# Editing a minibinder against a NifU-family FeS assembly protein

A cysteine in a loop, just ahead of a helix, is the most distinctive residue of this site, which also holds tyrosines, arginines and aliphatic side chains. The target is a NifU-family SUF system FeS assembly protein from Sediminispirochaeta, possibly a single domain of it. All structures and outcomes here are computed rather than measured, with each verdict on binding drawn from a predicted score for the interface.

Target sequence: MSTIEREVDREIIYDHYTRPRHFGALGPDAVMLENPSCGDTVRLSIRGGISSDGSEPLEFRFEGKGCSISQSSTSMMVELLSGKSRGEAIRIAERVLSVFRGERDPHVLEDLGDISALAGIARLPVRVKCAALAWQGALKLLRQQERAYSEVDR

Starting binder: SERKRRNKEIARTVFEKRGISEELLQKFYKYMDENEEPSEEELEEFFKGVPKSFVQDIYFLLYGNQ

A model of the two together, with the target as the first chain:
């Protein structure tokens, strides 16, 4: 890996860490996500995406404290997934997580914008939990909302 | 150097976001002037008593080759 490419990736991570996208203004459905091993916290809010014809796009927002990896990964996620349908957001999150776990080639993230800066995270196993925190939480929440549509609630 | 100047900018921002004192930041600037590419272990020693996750983060953002 060239020094120039790694420096560009760190600058993208730094930008998202210091200028987080869709930060604050969380809704009543916000959920706390924590990584006890590094003390990262993310509060995540997902709104919209409930129309059957896809006319209501998802809106993601977050607040958090923690390492540059967890915060930048969350910032990249909320930027990328806002405006997507629920199904598309699920597919994207599954692809990102597969790369973070080392199950798919990093190149499959090249068309997903800034998250490609974290595509090599599987080579840093200690950091994988940090990068994955928000994506795992988002995927879980999106799948739970699908079930709620088919169940009368409970 | 340009990289050292950029690294000092990054360090200031991270210290401010994580609530680390200005006094320690100024000591770290002096340390950076004296140590071109410290190892993560060397930074852990400099930052003794500071949470390890912060030290890992500083190392990654400034020197991130491990």
């Amino acid at each position: 890996m060239s020094t120039i490419e790694r420096e560009v990736d760190r600058e993208i991570i730094y930008d998202h860490y210091t200028r987080p996208r869709h930060f604050g203004a969380l809704g009543p459905d916000a959920v706390m996500l924590e990584n006890p091993s590094c003390g990262d916290t993310v509060r995540l809010s997902i709104r919209g995406g409930i129309s059957s014809d896809g006319s209501e796009p998802l809106e993601f927002r977050f607040e958090g404290k923690g390492c540059s990896i967890s915060q930048s990964s969350t910032s990249m996620m909320v930027e990328l997934l806002s405006g997507k349908s629920r199904g598309e957001a699920i597919r994207i999150a599954e692809r990102v997580l597969s790369v973070f776990r080392g199950e798919r080639d990093p190149h499959v993230l090249e068309d997903l914008g800034d998250i490609s800066a974290l595509a090599g995270i599987a080579r840093l196993p200690v950091r994988v939990k940090c990068a994955a925190l928000a994506w795992q939480g988002a995927l879980k929440l999106l799948r739970q909302q699908e079930r709620a549509y088919s169940e009368v609630d409970r | 150097s340009e990289r050292k100047r950029r690294n000092k900018e990054i360090a200031r921002t991270v210290f401010e976001k994580r609530g680390i004192s200005e006094e320690l930041l100024q000591k770290f600037y002096k340390y950076m002037d004296e140590n071109e590419e410290p190892s993560e272990e060397e930074l852990e020693e400099f930052f003794k008593g500071v949470p390890k996750s912060f030290v890992q983060d500083i190392y990654f953002l400034l020197y991130g080759n491990q």

The 66-residue binder meets the target mainly through its first and fourth helices. The first lies along the target's Tyr14, Tyr17 and Thr18. The fourth reaches the target's Cys67 and Ser68, as well as Arg10, Ile13 and Ile69. Every edit changes the binder and is made to the best design so far.

## 1. p.Ile10Leu

With p.Ile10Leu in the first helix, the design underperforms the start in silico. Leucine rests against the target's Tyr14 as isoleucine does, so its different branching gains no new partner. Elsewhere, the binder's Arg3 loses its salt bridge to target Glu7 and binder Val14 slips off target Tyr17, which may outweigh new contacts at binder Phe60. The edit is dropped.

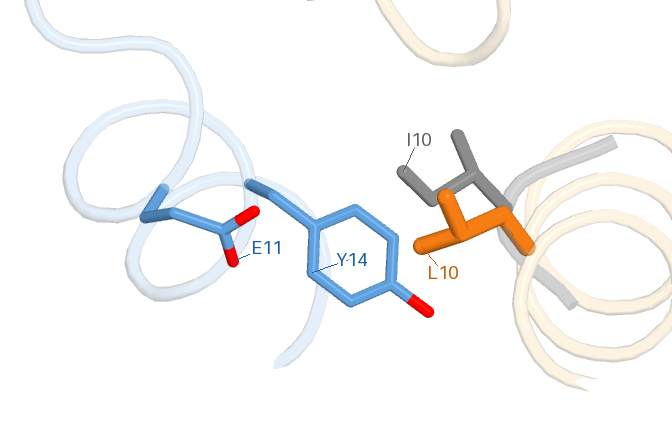
The p.Ile10Leu edit beside target Glu11 and Tyr14, with the old side chain gray, the new one orange and target residues blue. These views use one predicted model apiece and draw its polar contacts as dashes; some don't hold up in repeat predictions, and the text doesn't count them.

## 2. p.Arg18Asn and p.Leu62Val

When p.Arg18Asn and p.Leu62Val are made together, computed binding goes up. In the first helix, a long arginine that only brushes the target's Tyr17, Gly66 and Cys67 becomes a short amide that hydrogen-bonds to Tyr17. In the fourth, Val62 grazes target Arg10, where leucine has no lasting contact, and the backbone of neighboring Leu61 gains a hydrogen bond to that arginine. Either edit could be responsible, and both are carried forward.

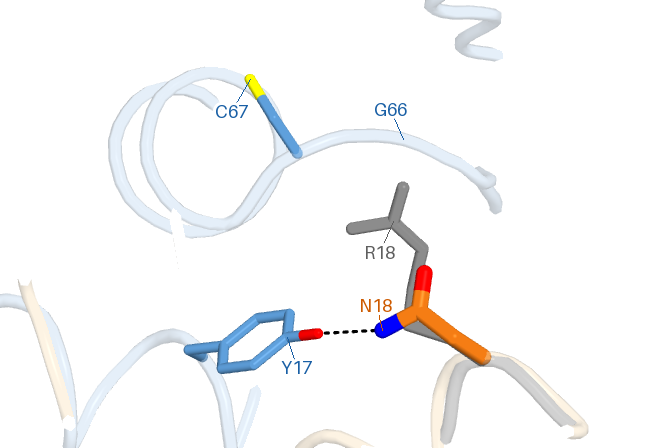
The p.Arg18Asn edit with target Tyr17, Gly66 and Cys67.

## 3. p.Lys17Trp and p.Gln66Leu

The pair p.Lys17Trp and p.Gln66Leu makes the modelled interaction much weaker. Binder Lys17 lies against the target's Tyr17 and hydrogen-bonds to its backbone, whereas tryptophan leans on Thr18 instead. At the binder's tail, Gln66 hydrogen-bonds to the backbone of target Val8 and touches Val8 and Leu124; leucine moves to Asp9, Arg10 and Ile13. Both edits give up backbone hydrogen bonds, so the cost cannot be assigned from this trial. Neither is kept.

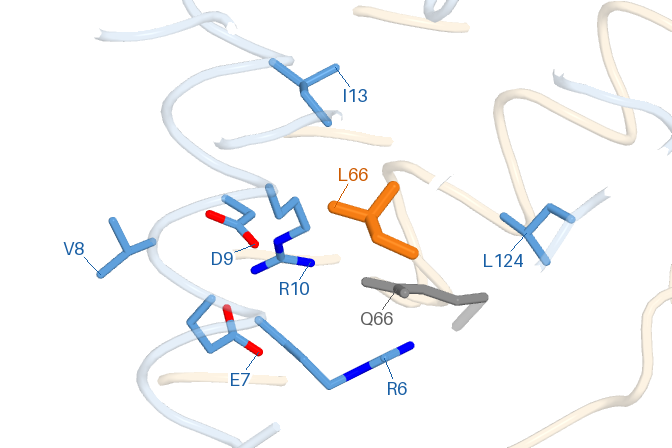
The p.Gln66Leu edit with target Arg6 through Arg10, Ile13 and Leu124.

## 4. p.Phe28Tyr

The edit p.Phe28Tyr is predicted to be harmful. It adds a hydroxyl in the binder's second helix, where neither ring makes lasting contact with the target. The contacts do not explain the result, and phenylalanine stays.

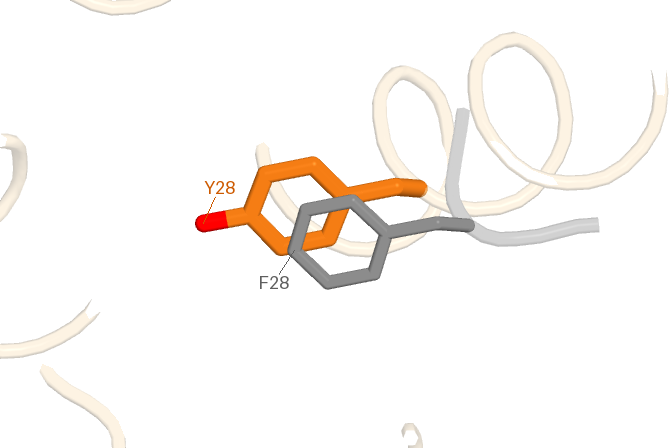
The p.Phe28Tyr edit, with no target residue close enough to be drawn.

## 5. p.Glu37Asn and p.Gln56Leu

A design with p.Glu37Asn and p.Gln56Leu is inferior by the score. Binder position 37, in a loop, stays off the interface. In the fourth helix, Leu56 settles against the target's Arg127, which glutamine only skims. However, binder Lys17 loses its backbone hydrogen bond to target Tyr17, and binder Phe60 leaves target Arg10. The added packing may not repay those losses, and both edits are set aside.

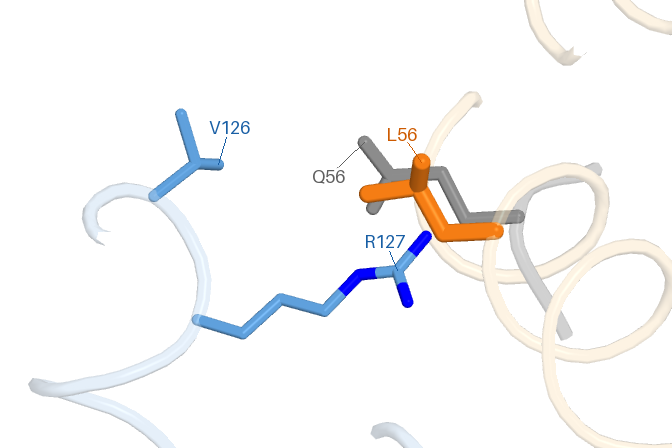
The p.Gln56Leu edit with target Val126 and Arg127.

## 6. p.Asp57Ser and p.Gly64Gln

Computed binding goes down with p.Asp57Ser and p.Gly64Gln. Asp57, in the binder's fourth helix, sits against target Cys67 and Ser68, hydrogen-bonds to the backbone and side chain of Ser68, and forms a salt bridge with Arg127. Serine, shorter and uncharged, keeps none of this: the binder shifts, leaving it loosely near target Ser2, Ile4 and Glu5. In the tail, Gln64 loses glycine's faint contact with target Arg10. Removing the carboxylate plausibly unseats the binder, though replacing a flexible glycine could contribute. The pair is discarded.

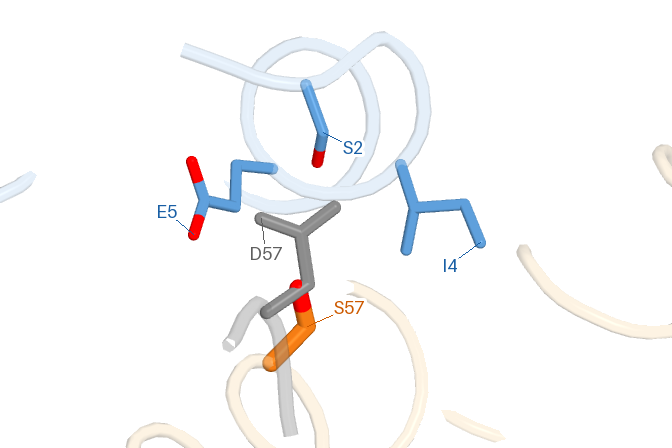
The p.Asp57Ser edit with target Ser2, Ile4 and Glu5, the old binder laid onto the new pose.

## 7. p.Val14Ala

Trimming the first helix with p.Val14Ala is predicted to be very harmful. Valine only grazes the target's Tyr17, and alanine loses even that, while binder Leu61 comes away from target Tyr14. Such a large effect suggests that valine supports the surrounding packing more than its own light contact implies. Valine remains.

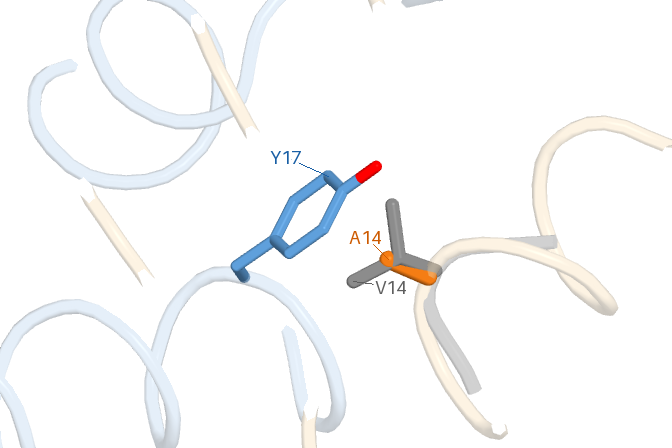
The p.Val14Ala edit with target Tyr17.

## 8. p.Glu41Lys

The charge reversal p.Glu41Lys is predicted to be harmless, leaving computed binding about level. Neither side chain engages the target from this spot in the third helix. Binder Arg3 regains its salt bridge to target Glu7 but also approaches the like-charged Arg10. The edit is not adopted.

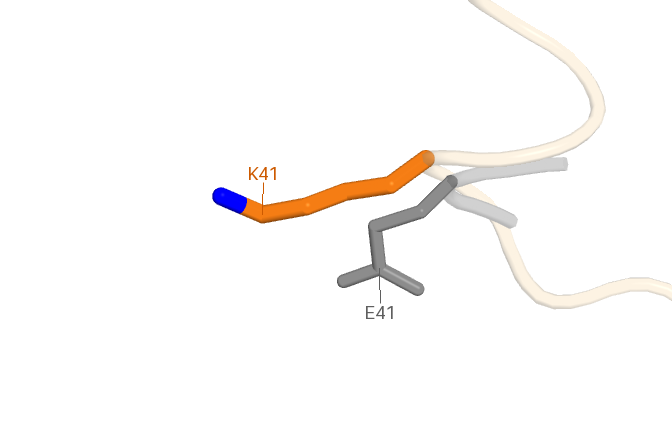
The p.Glu41Lys edit, with no target residue near enough to show.

## 9. p.Gln66His

With p.Gln66His, the modelled interaction gets weaker. Glutamine's flexible amide reaches the backbone of target Val8 while the residue lies against Val8 and Leu124. Histidine merely brushes Leu124, perhaps because its stiffer ring fits this spot less well. Glutamine is retained.

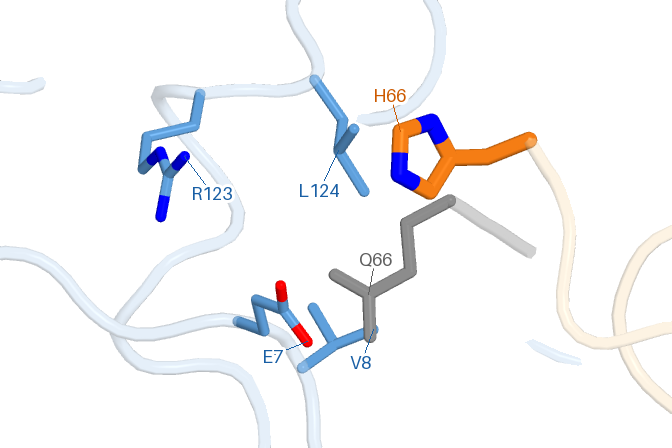
The p.Gln66His edit with target Glu7, Val8, Arg123 and Leu124.

## 10. p.Arg6Leu and p.Asp57Glu

Combining p.Arg6Leu with p.Asp57Glu gives a design that greatly underperforms in silico. In the first helix, leucine loses arginine's light contacts with target Glu11 and Tyr14. Glu57 preserves aspartate's contacts with target Cys67 and Ser68, hydrogen bonds included, but not its salt bridge to Arg127. Binder Asn18 and Phe60 also let go of target Tyr17 and Arg10, respectively. The longer acid may displace the helix, but its effect is not isolated. Both edits are dropped.

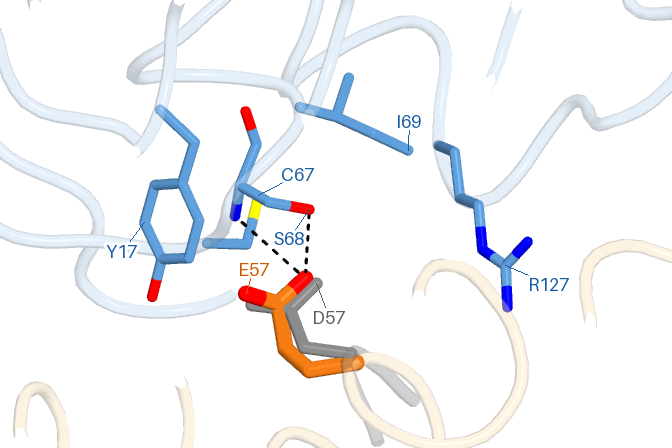
The p.Asp57Glu edit with target Tyr17, Cys67, Ser68, Ile69 and Arg127.

## 11. p.Phe60Met

Computed binding falls with p.Phe60Met in the fourth helix. Phenylalanine covers the target's Val8, Arg10 and Ile13, while methionine lies against Ile13 and Ile69. Binder Lys17 also loses its hydrogen bond to the target backbone. A broad ring probably fills this largely nonpolar patch better than a slender chain, and phenylalanine stays.

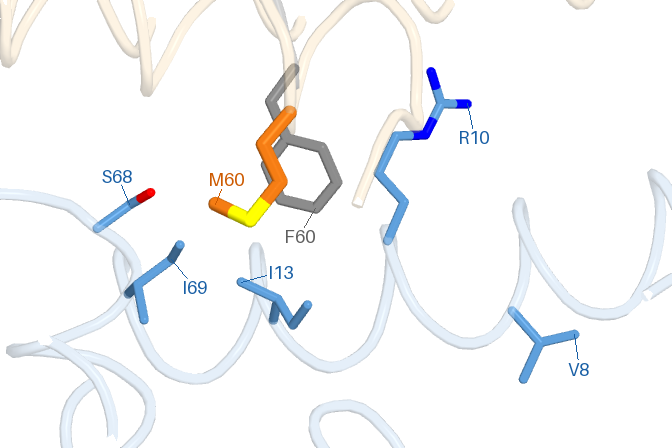
The p.Phe60Met edit with target Val8, Arg10, Ile13, Ser68 and Ile69.

## 12. p.Phe60Tyr and p.Gln66Glu

Together, p.Phe60Tyr and p.Gln66Glu leave the modelled interaction essentially unchanged. Tyrosine keeps a ring against target Arg10 and Ile13, though it loses Val8. Glutamate gives up glutamine's contacts with target Val8 and Leu124 and just reaches Arg6. The glutamine hydrogen bond thus seems dispensable here, although the edits could be offsetting each other. Neither is carried forward.

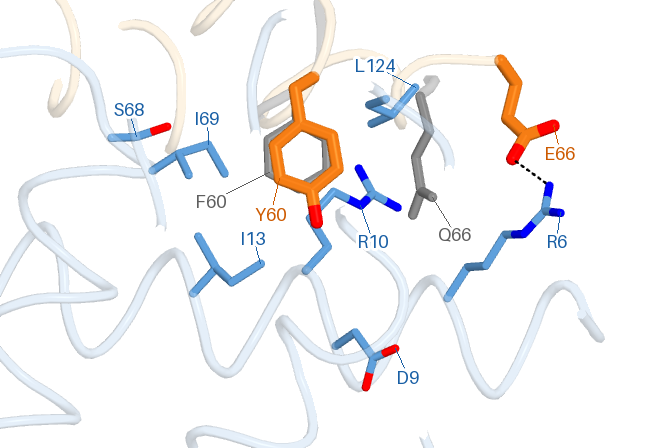
The p.Phe60Tyr and p.Gln66Glu edits with target Arg6, Asp9, Arg10, Ile13, Ser68, Ile69 and Leu124.

## 13. p.Lys17Trp

On its own, p.Lys17Trp is far inferior by the score. Tryptophan again abandons the target's Tyr17 for Thr18, while binder Asn18 loses its hydrogen bond to Tyr17 and binder Thr13 leaves Thr18. Lysine seems suited here because its chain can lie along the tyrosine while its amine reaches the backbone. This edit alone could account for the large drop in trial 3, and it is rejected.

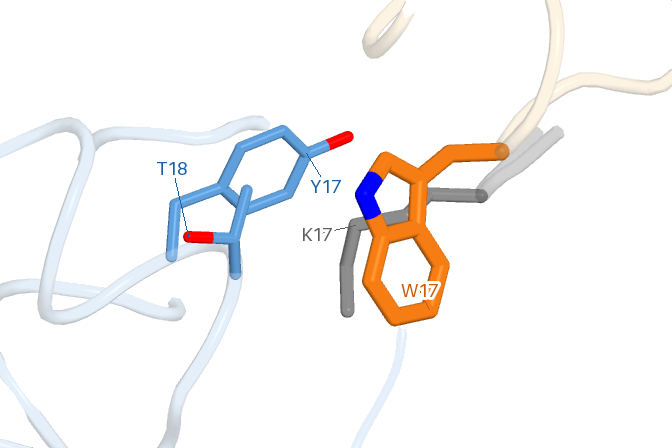
The p.Lys17Trp edit with target Tyr17 and Thr18.

## 14. p.Phe60Val and p.Leu61Val

The double edit p.Phe60Val and p.Leu61Val sends computed binding sharply down. Val60 makes only glancing contact with target Arg10, Ile13 and Ile69. Leu61 lies against target Tyr14, Tyr17 and Ser68, with a backbone hydrogen bond to Arg10; Val61 keeps only Tyr14. The short valines probably underfill the interface, and their branching is also less favorable in a helix. Their shares cannot be separated, and neither is kept.

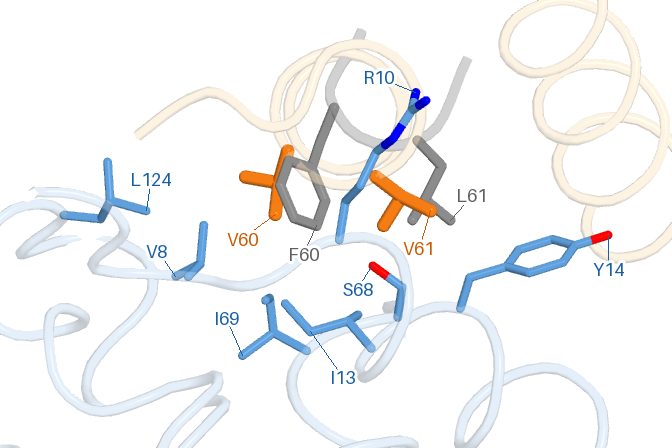
The p.Phe60Val and p.Leu61Val edits with target Val8, Arg10, Ile13, Tyr14, Ser68, Ile69 and Leu124.

## 15. p.Asn18Met

The design carrying p.Asn18Met underperforms by a wide margin in silico. Asparagine hydrogen-bonds to the target's Tyr17, which methionine only skims, much as the original arginine does. A short polar side chain appears to fit better than a long one, so asparagine stays.

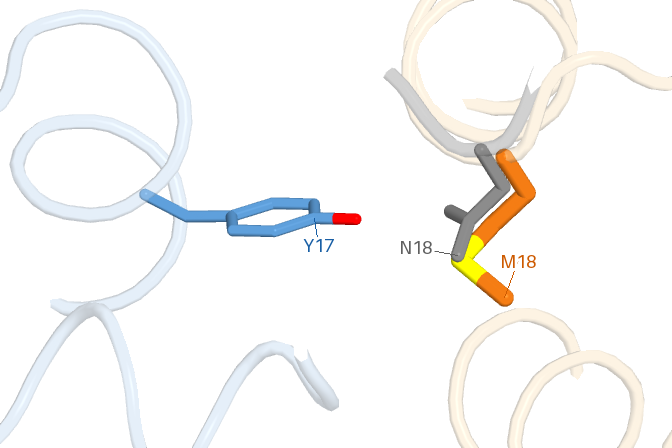
The p.Asn18Met edit with target Tyr17.

## 16. p.Gln66Arg

After p.Gln66Arg, the modelled interaction is much weaker. Arginine loses glutamine's hold on target Val8 and Leu124 without finding a replacement, and binder Phe60 leaves target Arg10. Since glutamate is tolerated in trial 12 despite similar losses at the tail, positive charge near the target's arginines may be the added problem. The edit is discarded.

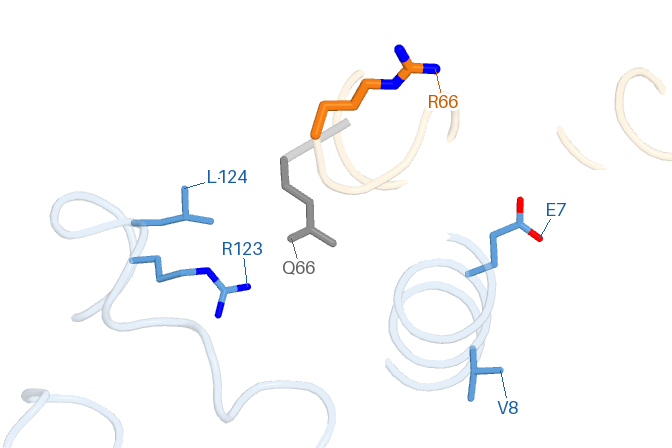
The p.Gln66Arg edit with target Glu7, Val8, Arg123 and Leu124.

## 17. p.Ile10Trp

With p.Ile10Trp, the design outperforms the best design so far in silico. Isoleucine touches only the target's Tyr14, whereas the indole spans Arg10, Glu11 and Tyr14. Binder Thr13 gains contact with target Tyr17, and binder Gln56 gains a backbone hydrogen bond to target Arg127. The wider coverage, which leucine does not offer, seems to outweigh losing the Asn18 hydrogen bond and binder Leu61's contact with Tyr14. Tryptophan is carried forward.

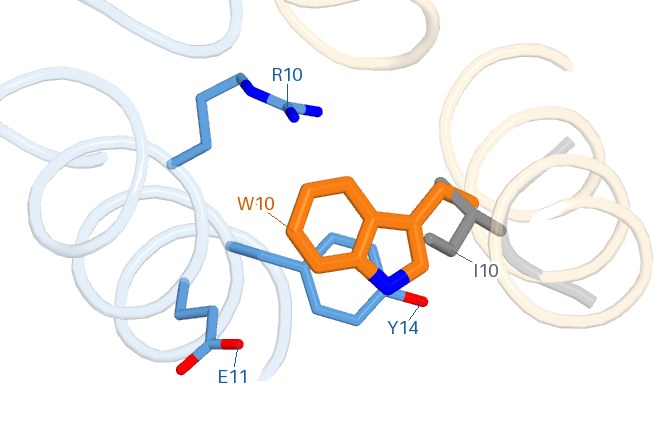
The p.Ile10Trp edit with target Arg10, Glu11 and Tyr14.

## 18. p.Gln56Leu and p.Tyr59His

The fourth-helix edits p.Gln56Leu and p.Tyr59His are predicted to be harmful together. Leu56 lacks the backbone hydrogen bond to target Arg127 and only brushes Val126 and Arg127. Neither residue at binder position 59 engages the target. Binder Asp57 recovers its salt bridge and Leu61 packs more widely, but binder Thr13 leaves target Tyr17. These mixed changes do not identify a cause, and the pair is dropped.

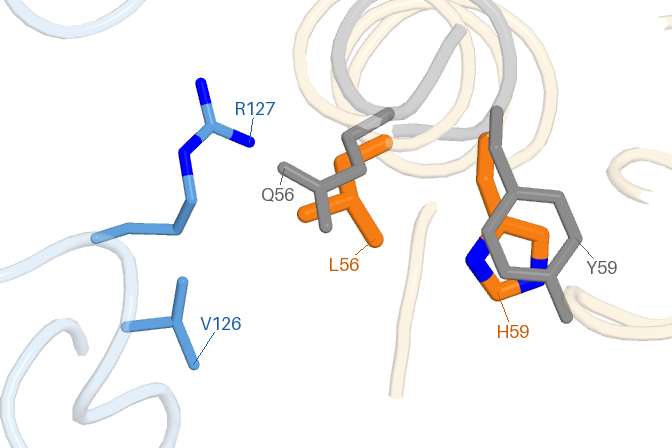
The p.Gln56Leu and p.Tyr59His edits with target Val126 and Arg127.

## 19. p.Trp10Ile and p.Tyr59His

Pairing p.Trp10Ile with p.Tyr59His is far inferior by the score. Binder position 10 retreats from target Arg10 and Glu11 to touch Tyr14 alone, and the Asn18 hydrogen bond returns. The drop agrees with trial 17, though His59, still off the interface, may add to it. Neither edit is kept.

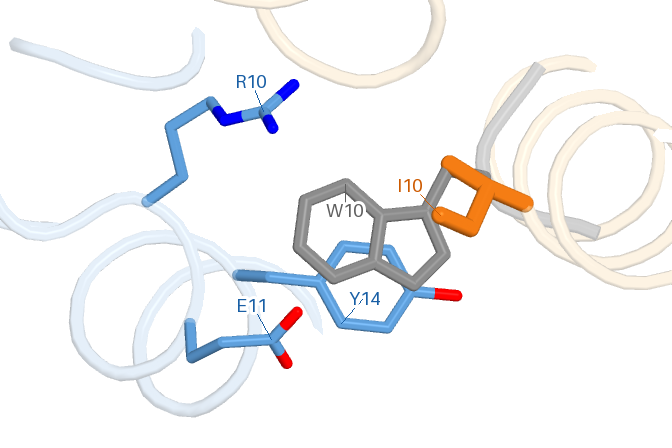
The p.Trp10Ile edit with target Arg10, Glu11 and Tyr14.

## The resulting design

The best design overall comes from trial 17 and carries p.Ile10Trp, p.Arg18Asn and p.Leu62Val. It far outperforms the start in silico, and its interface is predicted with confidence.

Final binder: SERKRRNKEWARTVFEKNGISEELLQKFYKYMDENEEPSEEELEEFFKGVPKSFVQDIYFLVYGNQ

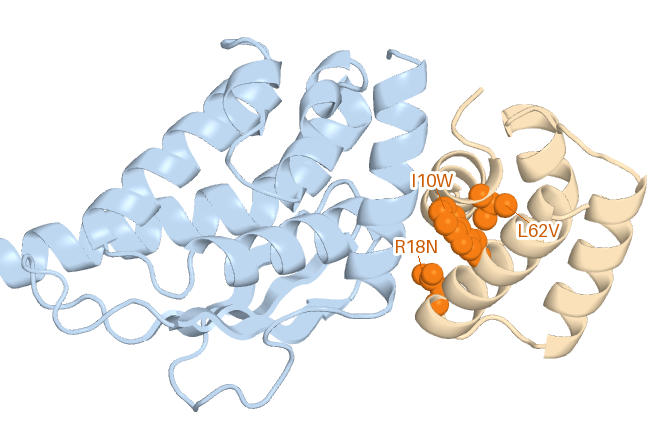
The whole final complex, with the target pale blue, the binder pale orange and side chains that differ from the start as orange spheres.

## What this target wants from a binder

In the binder's first helix, the predictions favor a large aromatic at position 10, spread across target Arg10, Glu11 and Tyr14. Lys17 supplies a slender hydrogen-bond donor for the backbone of target Tyr17, and Thr13, though never varied, hydrogen-bonds to target Tyr14. Val14 and Asn18 are preferred to alanine and methionine, respectively, although neither is a main contact in the final model.

In the fourth helix, the predictions favor Asp57 against target Cys67 and Ser68, an aromatic ring at position 60 over target Ile13, and Leu61 against target Tyr17. The evidence for positions 57 and 61 comes only from paired edits, as does the preference for Gln56 near target Arg127.

The predictions disfavor tryptophan at binder position 17, shrinking positions 60 and 61 together, and arginine or histidine at position 66. They also caution against assuming that residues off the interface are free to change, since even an added hydroxyl at binder position 28 lowers computed binding.